The target is a MerR-family DNA-binding transcriptional regulator from Kribbella, possibly just one domain of it. The site spans helices and loops, with a cluster of arginines, a tryptophan and a short nonpolar stretch.

Target sequence: MPIGPAAALYEVATSTLRWWEREGVLGTDRGADGRRRYGEEELRLIGFAYLRHVVGLMPLDKTAIVVSAAVEREKWQQTVTEEIAALAARIDDLTAAREYLQHLLTCTSDPPVDCPHLDAELIRRTPAGCFPTATNLTTAAHEAAH

Starting binder, a 71-residue minibinder: SLSPAERAELTSRLISAKRAAFRLEQYLARRARENGDDDLDGDDDPEVRATEEQIFPLYYKIEAIKSLLRQ

Computed backbone of the complex, before any changes:
């Protein structure tokens, strides 16, 4: 499969596959015409890299380590362990976001901004760990403007 | 840790870098269609090579910003 169709299969640009090659995520394979070719093994590597880097938000250098057979075992294990922890944190965040949206469909608060689920989510996501309740949002916005 | 203002600025720079990269990616896709060559890359075409040399710094910038925002 040429680079154009291979990139299109995963909805990435051809320059993305070229960049992944530079970063050691992909090897280079050439057909009889001397052009880049992506056989079944290369397409599986692209798919694996896509799932780790694009979907999983794994940094590209760590993606290269995870797909490589040549890295030291301890460094490979450390990289995989760190990424598992990062994914777990993302799953928690996405779960909370989904639960919040589900609650909006059944929330009886009027206005919805006074919803206790909104307060709990805002408190948890606020960097200082302290966010005004929905009843304080107007005051907080006024104070932030000054 | 990043302040909210710092996060907003980095997010704005991330969006701008992604938009710039996307525009150059679309140029490459159009050039491949116009040449009838779905195999076209920077090893085969000097214009594609020059464009890739503009895109790759944007990809590295995007990765750096994403790393900062993960903190």
């Amino acid at each position: 499969m040429p680079i154009g169709p291979a990139a299109a299969l995963y909805e990435v640009a051809t320059s993305t596959l070229r960049w992944w090659e530079r970063e050691g995520v992909l090897g280079t394979d050439r057909g009889a015409d001397g052009r880049r070719r992506y056989g079944e093994e290369e397409l599986r590597l692209i798919g694996f890299a896509y799932l780790r880097h694009v979907v999983g938000l794994m940094p590209l250098d760590k993606t290269a380590i995870v797909v490589s057979a040549a890295v030291e075992r301890e460094k490979w294990q450390q990289t995989v362990t760190e990424e598992i922890a990062a994914l777990a944190a993302r799953i928690d965040d996405l779960t909370a976001a989904r639960e919040y949206l589900q609650h909006l469909l059944t929330c009886t608060s009027d206005p919805p901004v006074d919803c206790p689920h909104l307060d709990a989510e805002l408190i948890r996501r606020t960097p200082a760990g302290c966010f005004p309740t929905a009843t304080n949002l107007t005051t907080a916005a006024h104070e932030a403007a000054h | 840790s990043l302040s909210p203002a710092e996060r907003a600025e980095l997010t704005s720079r991330l969006i701008s870098a992604k938009r710039a990269a996307f525009r150059l990616e679309q140029y490459l896709a159009r050039r491949a269609r116009e040449n009838g060559d779905d195999d076209l890359d920077g090893d085969d075409d000097p214009e594609v090579r020059a464009t890739e040399e503009q895109i790759f710094p944007l990809y590295y910038k995007i990765e750096a910003i994403k790393s900062l925002l993960r903190q």

Every structure and binding effect here comes from computation, and none has been measured. The binder has two helices joined by an acidic loop. Each design makes substitutions in the best design so far, initially the starting binder, and is compared with it.

## Design 1: F56I

F56, on the binder's second helix, lies against the target's S15, R18, W19 and R22. Following F56I, the binder is predicted to bind less tightly, so F56 stays.

Isoleucine reaches W19 and R22 but not S15 or R18, and the binder's E63 loses its hydrogen bond to target H53. A broad ring probably covers this patch better, and a new salt bridge from binder D39 to target R37 does not compensate.

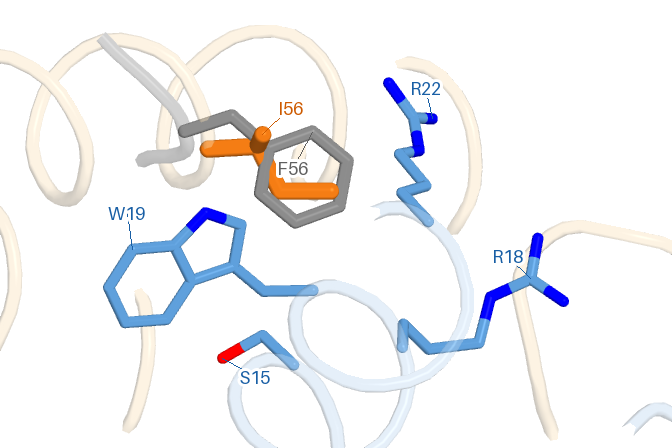
F56I beside target S15, R18, W19 and R22, with the old side chain gray, the new one orange and target residues blue. Only one of the repeated predictions is pictured each time, with dashes for its possible hydrogen bonds; the text goes by what most predictions agree on, which may be fewer bonds.

## Design 2: E25Y, D38Y, D43W

First-helix E25 touches target A13. In the loop, D38 meets target P2 and P5 and makes a backbone hydrogen bond to G4, while D43 forms salt bridges with target R18, R30 and R36. Here's what these substitutions do: they sharply lower predicted affinity, and are dropped.

No reliable binding arrangement emerges. Replacing acids with bulky aromatics near an arginine cluster plausibly costs both charge pairing and fit, but no single substitution can be blamed.

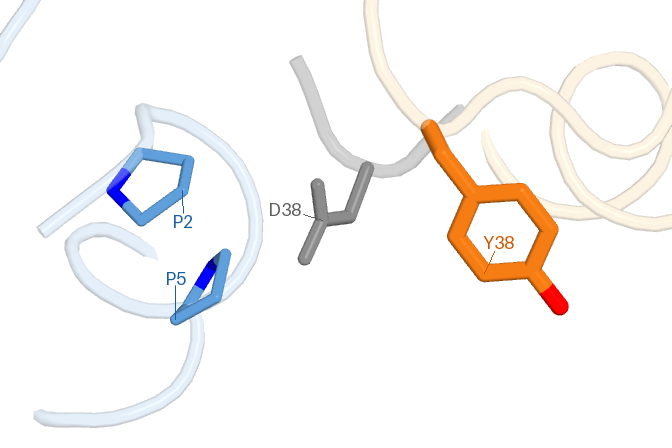
D38Y near target P2 and P5, laid onto the earlier design's pose.

## Design 3: E25L, Y59M, E63V

E25 touches target A13. Second-helix Y59 hydrogen-bonds to target S15 and T16 and rests against W19, while E63 contacts W19 and hydrogen-bonds to H53 and the L60 backbone. With these substitutions, the binder is expected to rank far below the best design so far, and none is kept.

The model cannot place it with confidence. The new side chains cannot reproduce those hydrogen bonds, which may be the problem, though their effects are not separable.

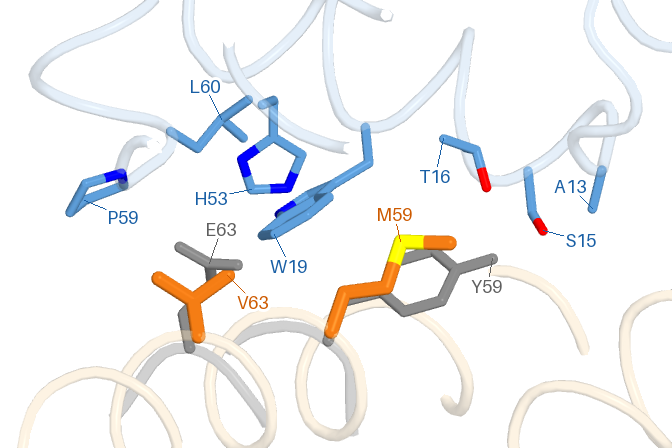
Y59M and E63V laid onto the earlier design's pose, near target S15, T16, W19, H53 and L60.

## Design 4: D39E

Loop residue D39 touches target P2 and pairs with R35, but also sits near the target's like-charged D33. Following D39E, the binder is predicted to bind about as tightly, so D39 stays.

Glutamate retains only the P2 contact, while binder D41 gains a salt bridge to target R30. Losing one charge pair while gaining another and escaping D33 may even out.

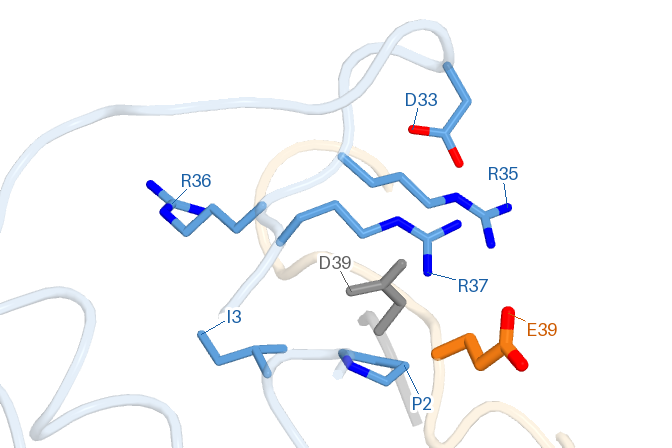
D39E near target P2, D33, R35 and R36.

## Design 5: L40I

L40, also in the loop, only grazes target I3 and R35. Here's what L40I does: it leaves computed affinity about unchanged, and is not kept.

Isoleucine makes the same marginal contact, so the target probably has little way to distinguish these isomers.

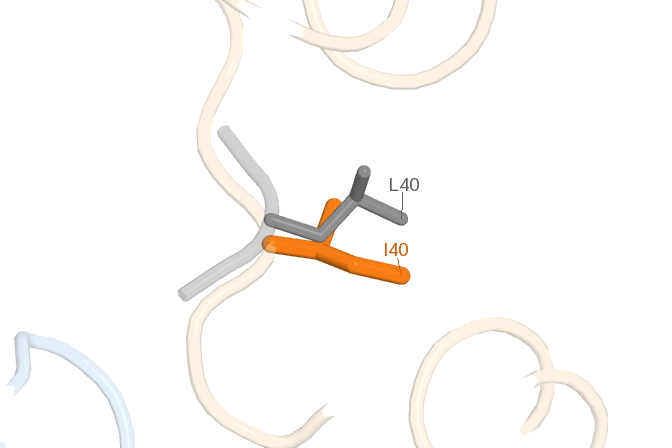
L40I, with no target residue close enough to draw.

## Design 6: E63D

E63 lies against target W19 and hydrogen-bonds to H53 and the L60 backbone. With E63D, the binder is predicted to rank higher, making this the best design so far.

Aspartate keeps the W19 and L60 interactions and adds contact with target P59. The shorter acid may fit more snugly, but it also loses the H53 bond and approaches the target's negative D61, so the contacts don't clearly explain the gain.

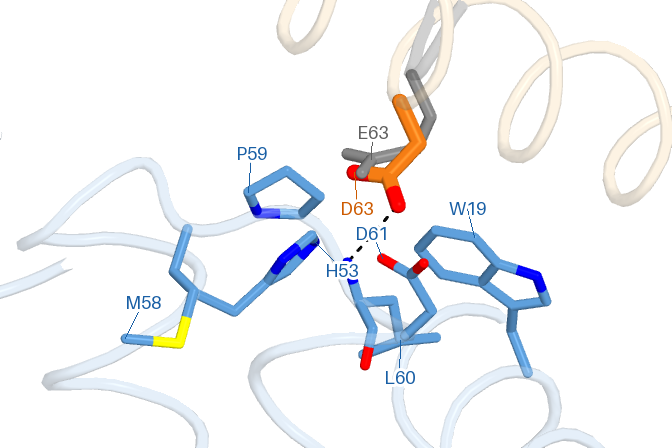
E63D among target W19, H53, P59, L60 and D61.

## Design 7: R13Q, N35Q

The binder's R13 and N35, both on the first helix, make no consistent contact with the target. Following R13Q and N35Q, predicted binding is about as tight as before, and neither is carried forward.

The glutamines also stay clear of the target, which probably explains the indifference.

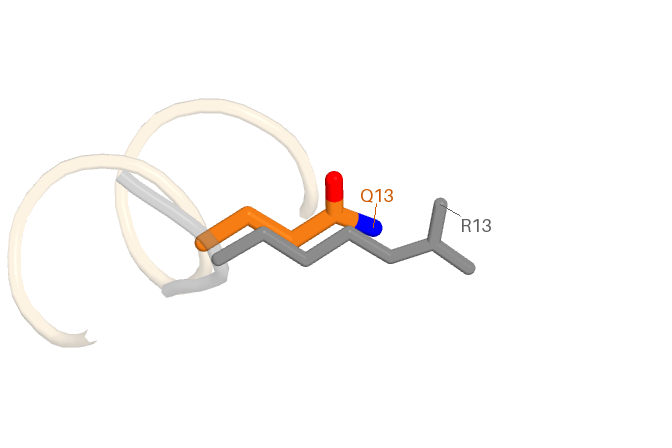
R13Q, with no target residue near enough to show.

## Design 8: Y60L, D63N

Second-helix Y60 sits against target W19 and E23 and hydrogen-bonds to E23. D63 contacts target W19, P59 and the L60 backbone. Here's what this pair does: it greatly lowers predicted affinity, so both are discarded.

There is no trustworthy bound structure to inspect. Leucine removes a ring and a hydroxyl, and asparagine removes a charge; either or both could be responsible.

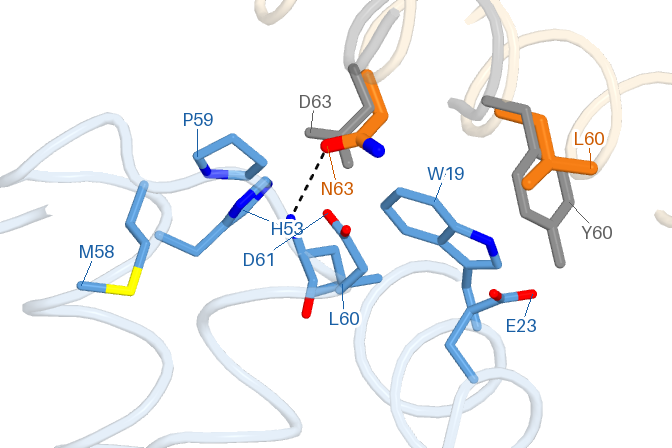
Y60L and D63N near target W19, E23, P59 and L60.

## Design 9: R31Y

The binder's R31, on the first helix, has no lasting contact with the target. With R31Y, the binder is expected to rank alongside the best design so far, which stays as it is.

Tyrosine finds no partner either, suggesting that this position lies outside the interface.

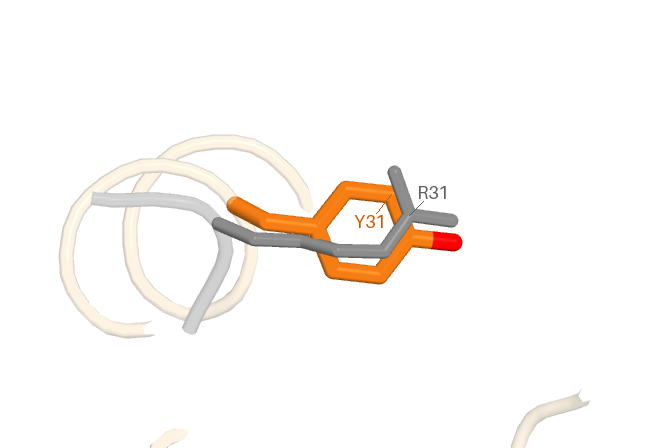
R31Y, with no target residue within drawing range.

## Design 10: S12A, G42P

First-helix S12 does not engage the target, and loop residue G42 just brushes target R18. Following S12A and G42P, the binder is predicted to bind about equally well, so neither is adopted here.

Alanine remains uninvolved, while proline settles against R18. Binder D39 gains contact with target I3 and a backbone hydrogen bond to R35, but binder D43 loses its salt bridge to R36. These shifts may cancel.

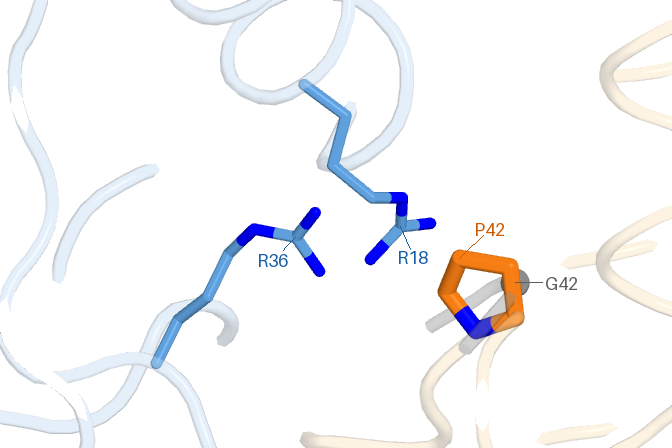
G42P beside target R18 and R36.

## Design 11: E52W

E52, on the second helix, lies against target R18 and forms a salt bridge with it. Here's what E52W does: it lowers predicted affinity, so E52 stays.

Tryptophan touches target S15 and R18 but cannot pair with the arginine's charge. Binder D44 also loses its salt bridge to target R35, and D63 its contact with P59. Extra bulk seems a poor trade for an acid here.

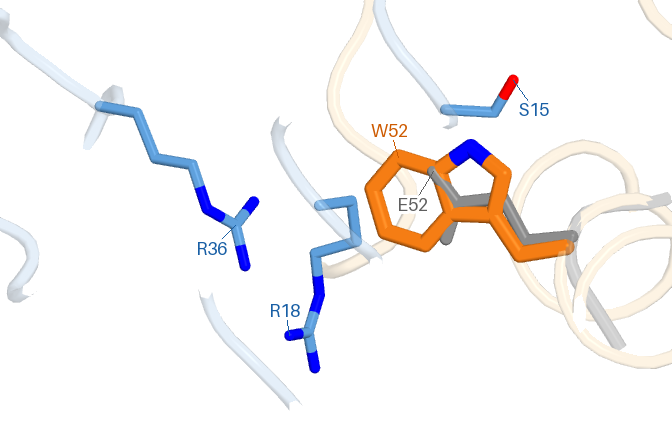
E52W near target S15, R18 and R36.

## Design 12: E25R, K66E, R70N

E25 touches target A13. Late in the second helix, K66 skims target L57, while R70 rests against P59 and forms a salt bridge with E83. With these substitutions, the binder is predicted to rank below the best design so far, and all are dropped.

R25 still touches A13, but E66 makes no regular contact and N70 only grazes L57. Binder I55 also loses target S15, and Y59 loses T16. Giving up R70's reach and charge is a plausible cause, though it is not isolated.

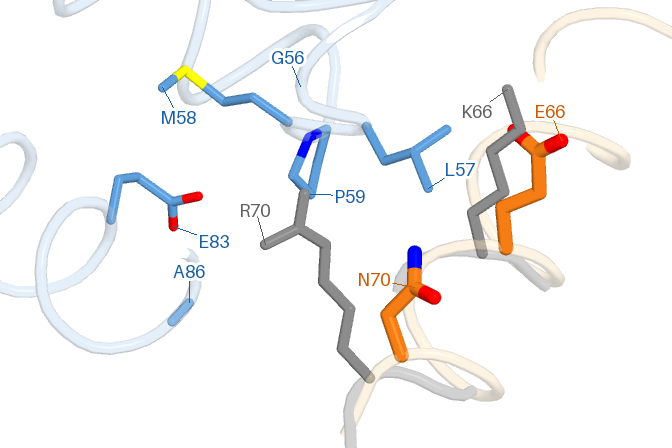
K66E and R70N near target L57, P59 and E83.

## Design 13: E52G, Y60F

E52 pairs with target R18, and Y60 contacts target W19 and hydrogen-bonds to E23. Following E52G and Y60F, the binder is expected to bind far less tightly, so neither is kept.

Its position on the target becomes uncertain. Glycine removes the acid and tends to destabilize helices, while phenylalanine keeps the ring but lacks the hydroxyl. Any of these could contribute.

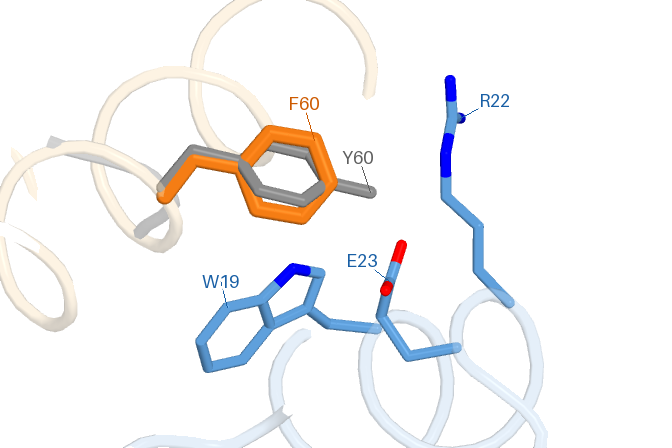
Y60F laid onto the earlier design's pose, beside target W19, R22 and E23.

## Design 14: R31Y, G42P, D63E

R31 is away from the interface, G42 brushes target R18, and D63 contacts target W19, P59 and the L60 backbone, close to D61. Here's what this combination does: it raises predicted affinity, and all three substitutions carry forward.

Y31 remains out of contact, and P42 rests against R18. The restored E63 keeps W19 and the L60 bond, giving up P59 but avoiding D61. Binder D39 gains a backbone hydrogen bond to target R35, while D43 loses its pairing with R36.

R31Y and G42P appeared earlier in neutral designs, and D63E reverses a favorable substitution. The effect may depend on the combination; the contacts alone don't explain it.

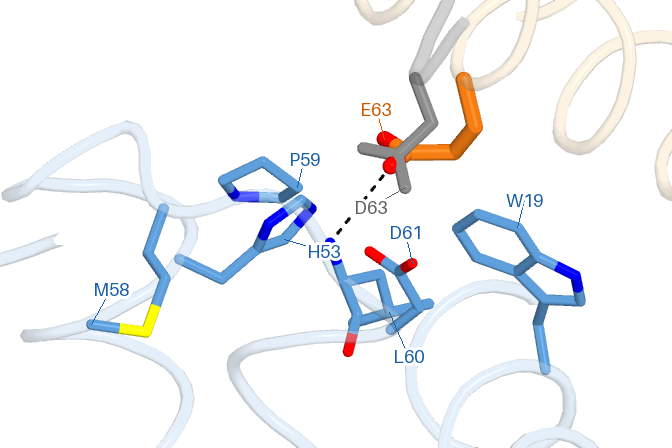
D63E near target W19, H53, P59, L60 and D61.

## Design 15: Y59R

Y59 lies across target S15, T16 and W19, hydrogen-bonding to the first two. With Y59R, the binder is predicted to rank far below the best design so far, so Y59 stays.

No dependable complex emerges, and this time a single substitution is responsible. Tyrosine probably suits this spot by combining a flat ring with a well-placed hydroxyl, which neither arginine nor the earlier methionine supplies.

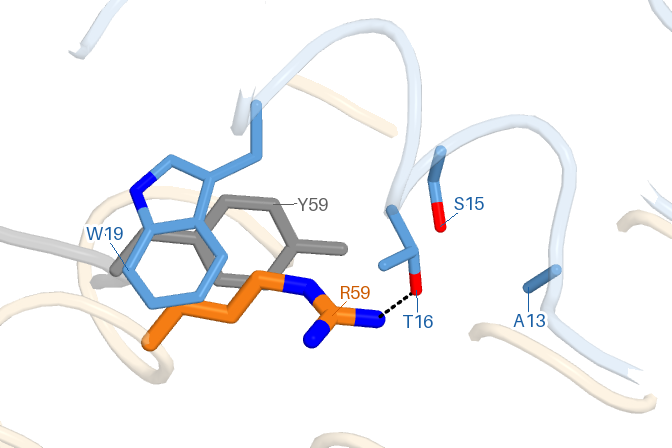
Y59R near target A13, S15, T16 and W19.

## Design 16: E52D, S67K

E52 touches target S15 and pairs with R18, while second-helix S67 has no regular target partner. Following E52D and S67K, the binder is predicted to bind more tightly, and both are kept.

D52 preserves the R18 salt bridge and hydrogen-bonds to S15, while binder Y59 loses its own bond to that serine. K67 lies against target P59 and forms a salt bridge with D61, and binder D38 gains contact with target P5. Both new side chains suit their surroundings, so the credit cannot be assigned to either.

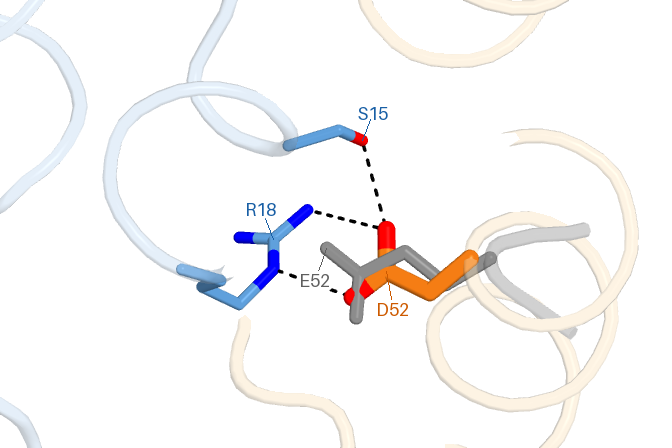
E52D beside target S15 and R18.

## What this target wants

Design 16 is the overall best, carrying R31Y, G42P, E52D and S67K relative to the start. It is predicted to bind far better than the starting binder, with a confidently modelled interface.

Final sequence: SLSPAERAELTSRLISAKRAAFRLEQYLARYARENGDDDLDPDDDPEVRATDEQIFPLYYKIEAIKKLLRQ

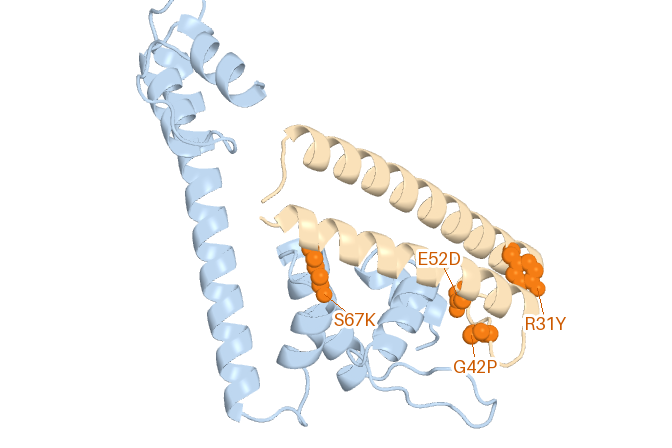
The final complex, with the target pale blue, the binder pale orange and side chains that differ from the start as orange spheres.

The predictions favor an aromatic core on the binder's second helix, around target W19. Phenylalanine at 56 and tyrosine at 59 have the most direct support. Tyrosine at 60, bonded to target E23, also looks worth keeping, though it is only ever replaced alongside another residue.

Around that core, they favor matching charges: an acid at binder 52 for target R18, an acidic loop facing target R30, R35 and R36, and K67 and R70 opposite target D61 and E83. Binder position 63 does well with an acid that hydrogen-bonds to the target's L60 backbone, and the preferred length may depend on context. Proline fits at 42, while binder positions 12, 13, 31, 35 and 40 tolerate the substitutions tried.

The predictions argue against shrinking F56, replacing Y59 or trading the acid at 52 for bulk. Combinations that strip hydrogen-bonding groups or paired charges from the interface also fare poorly.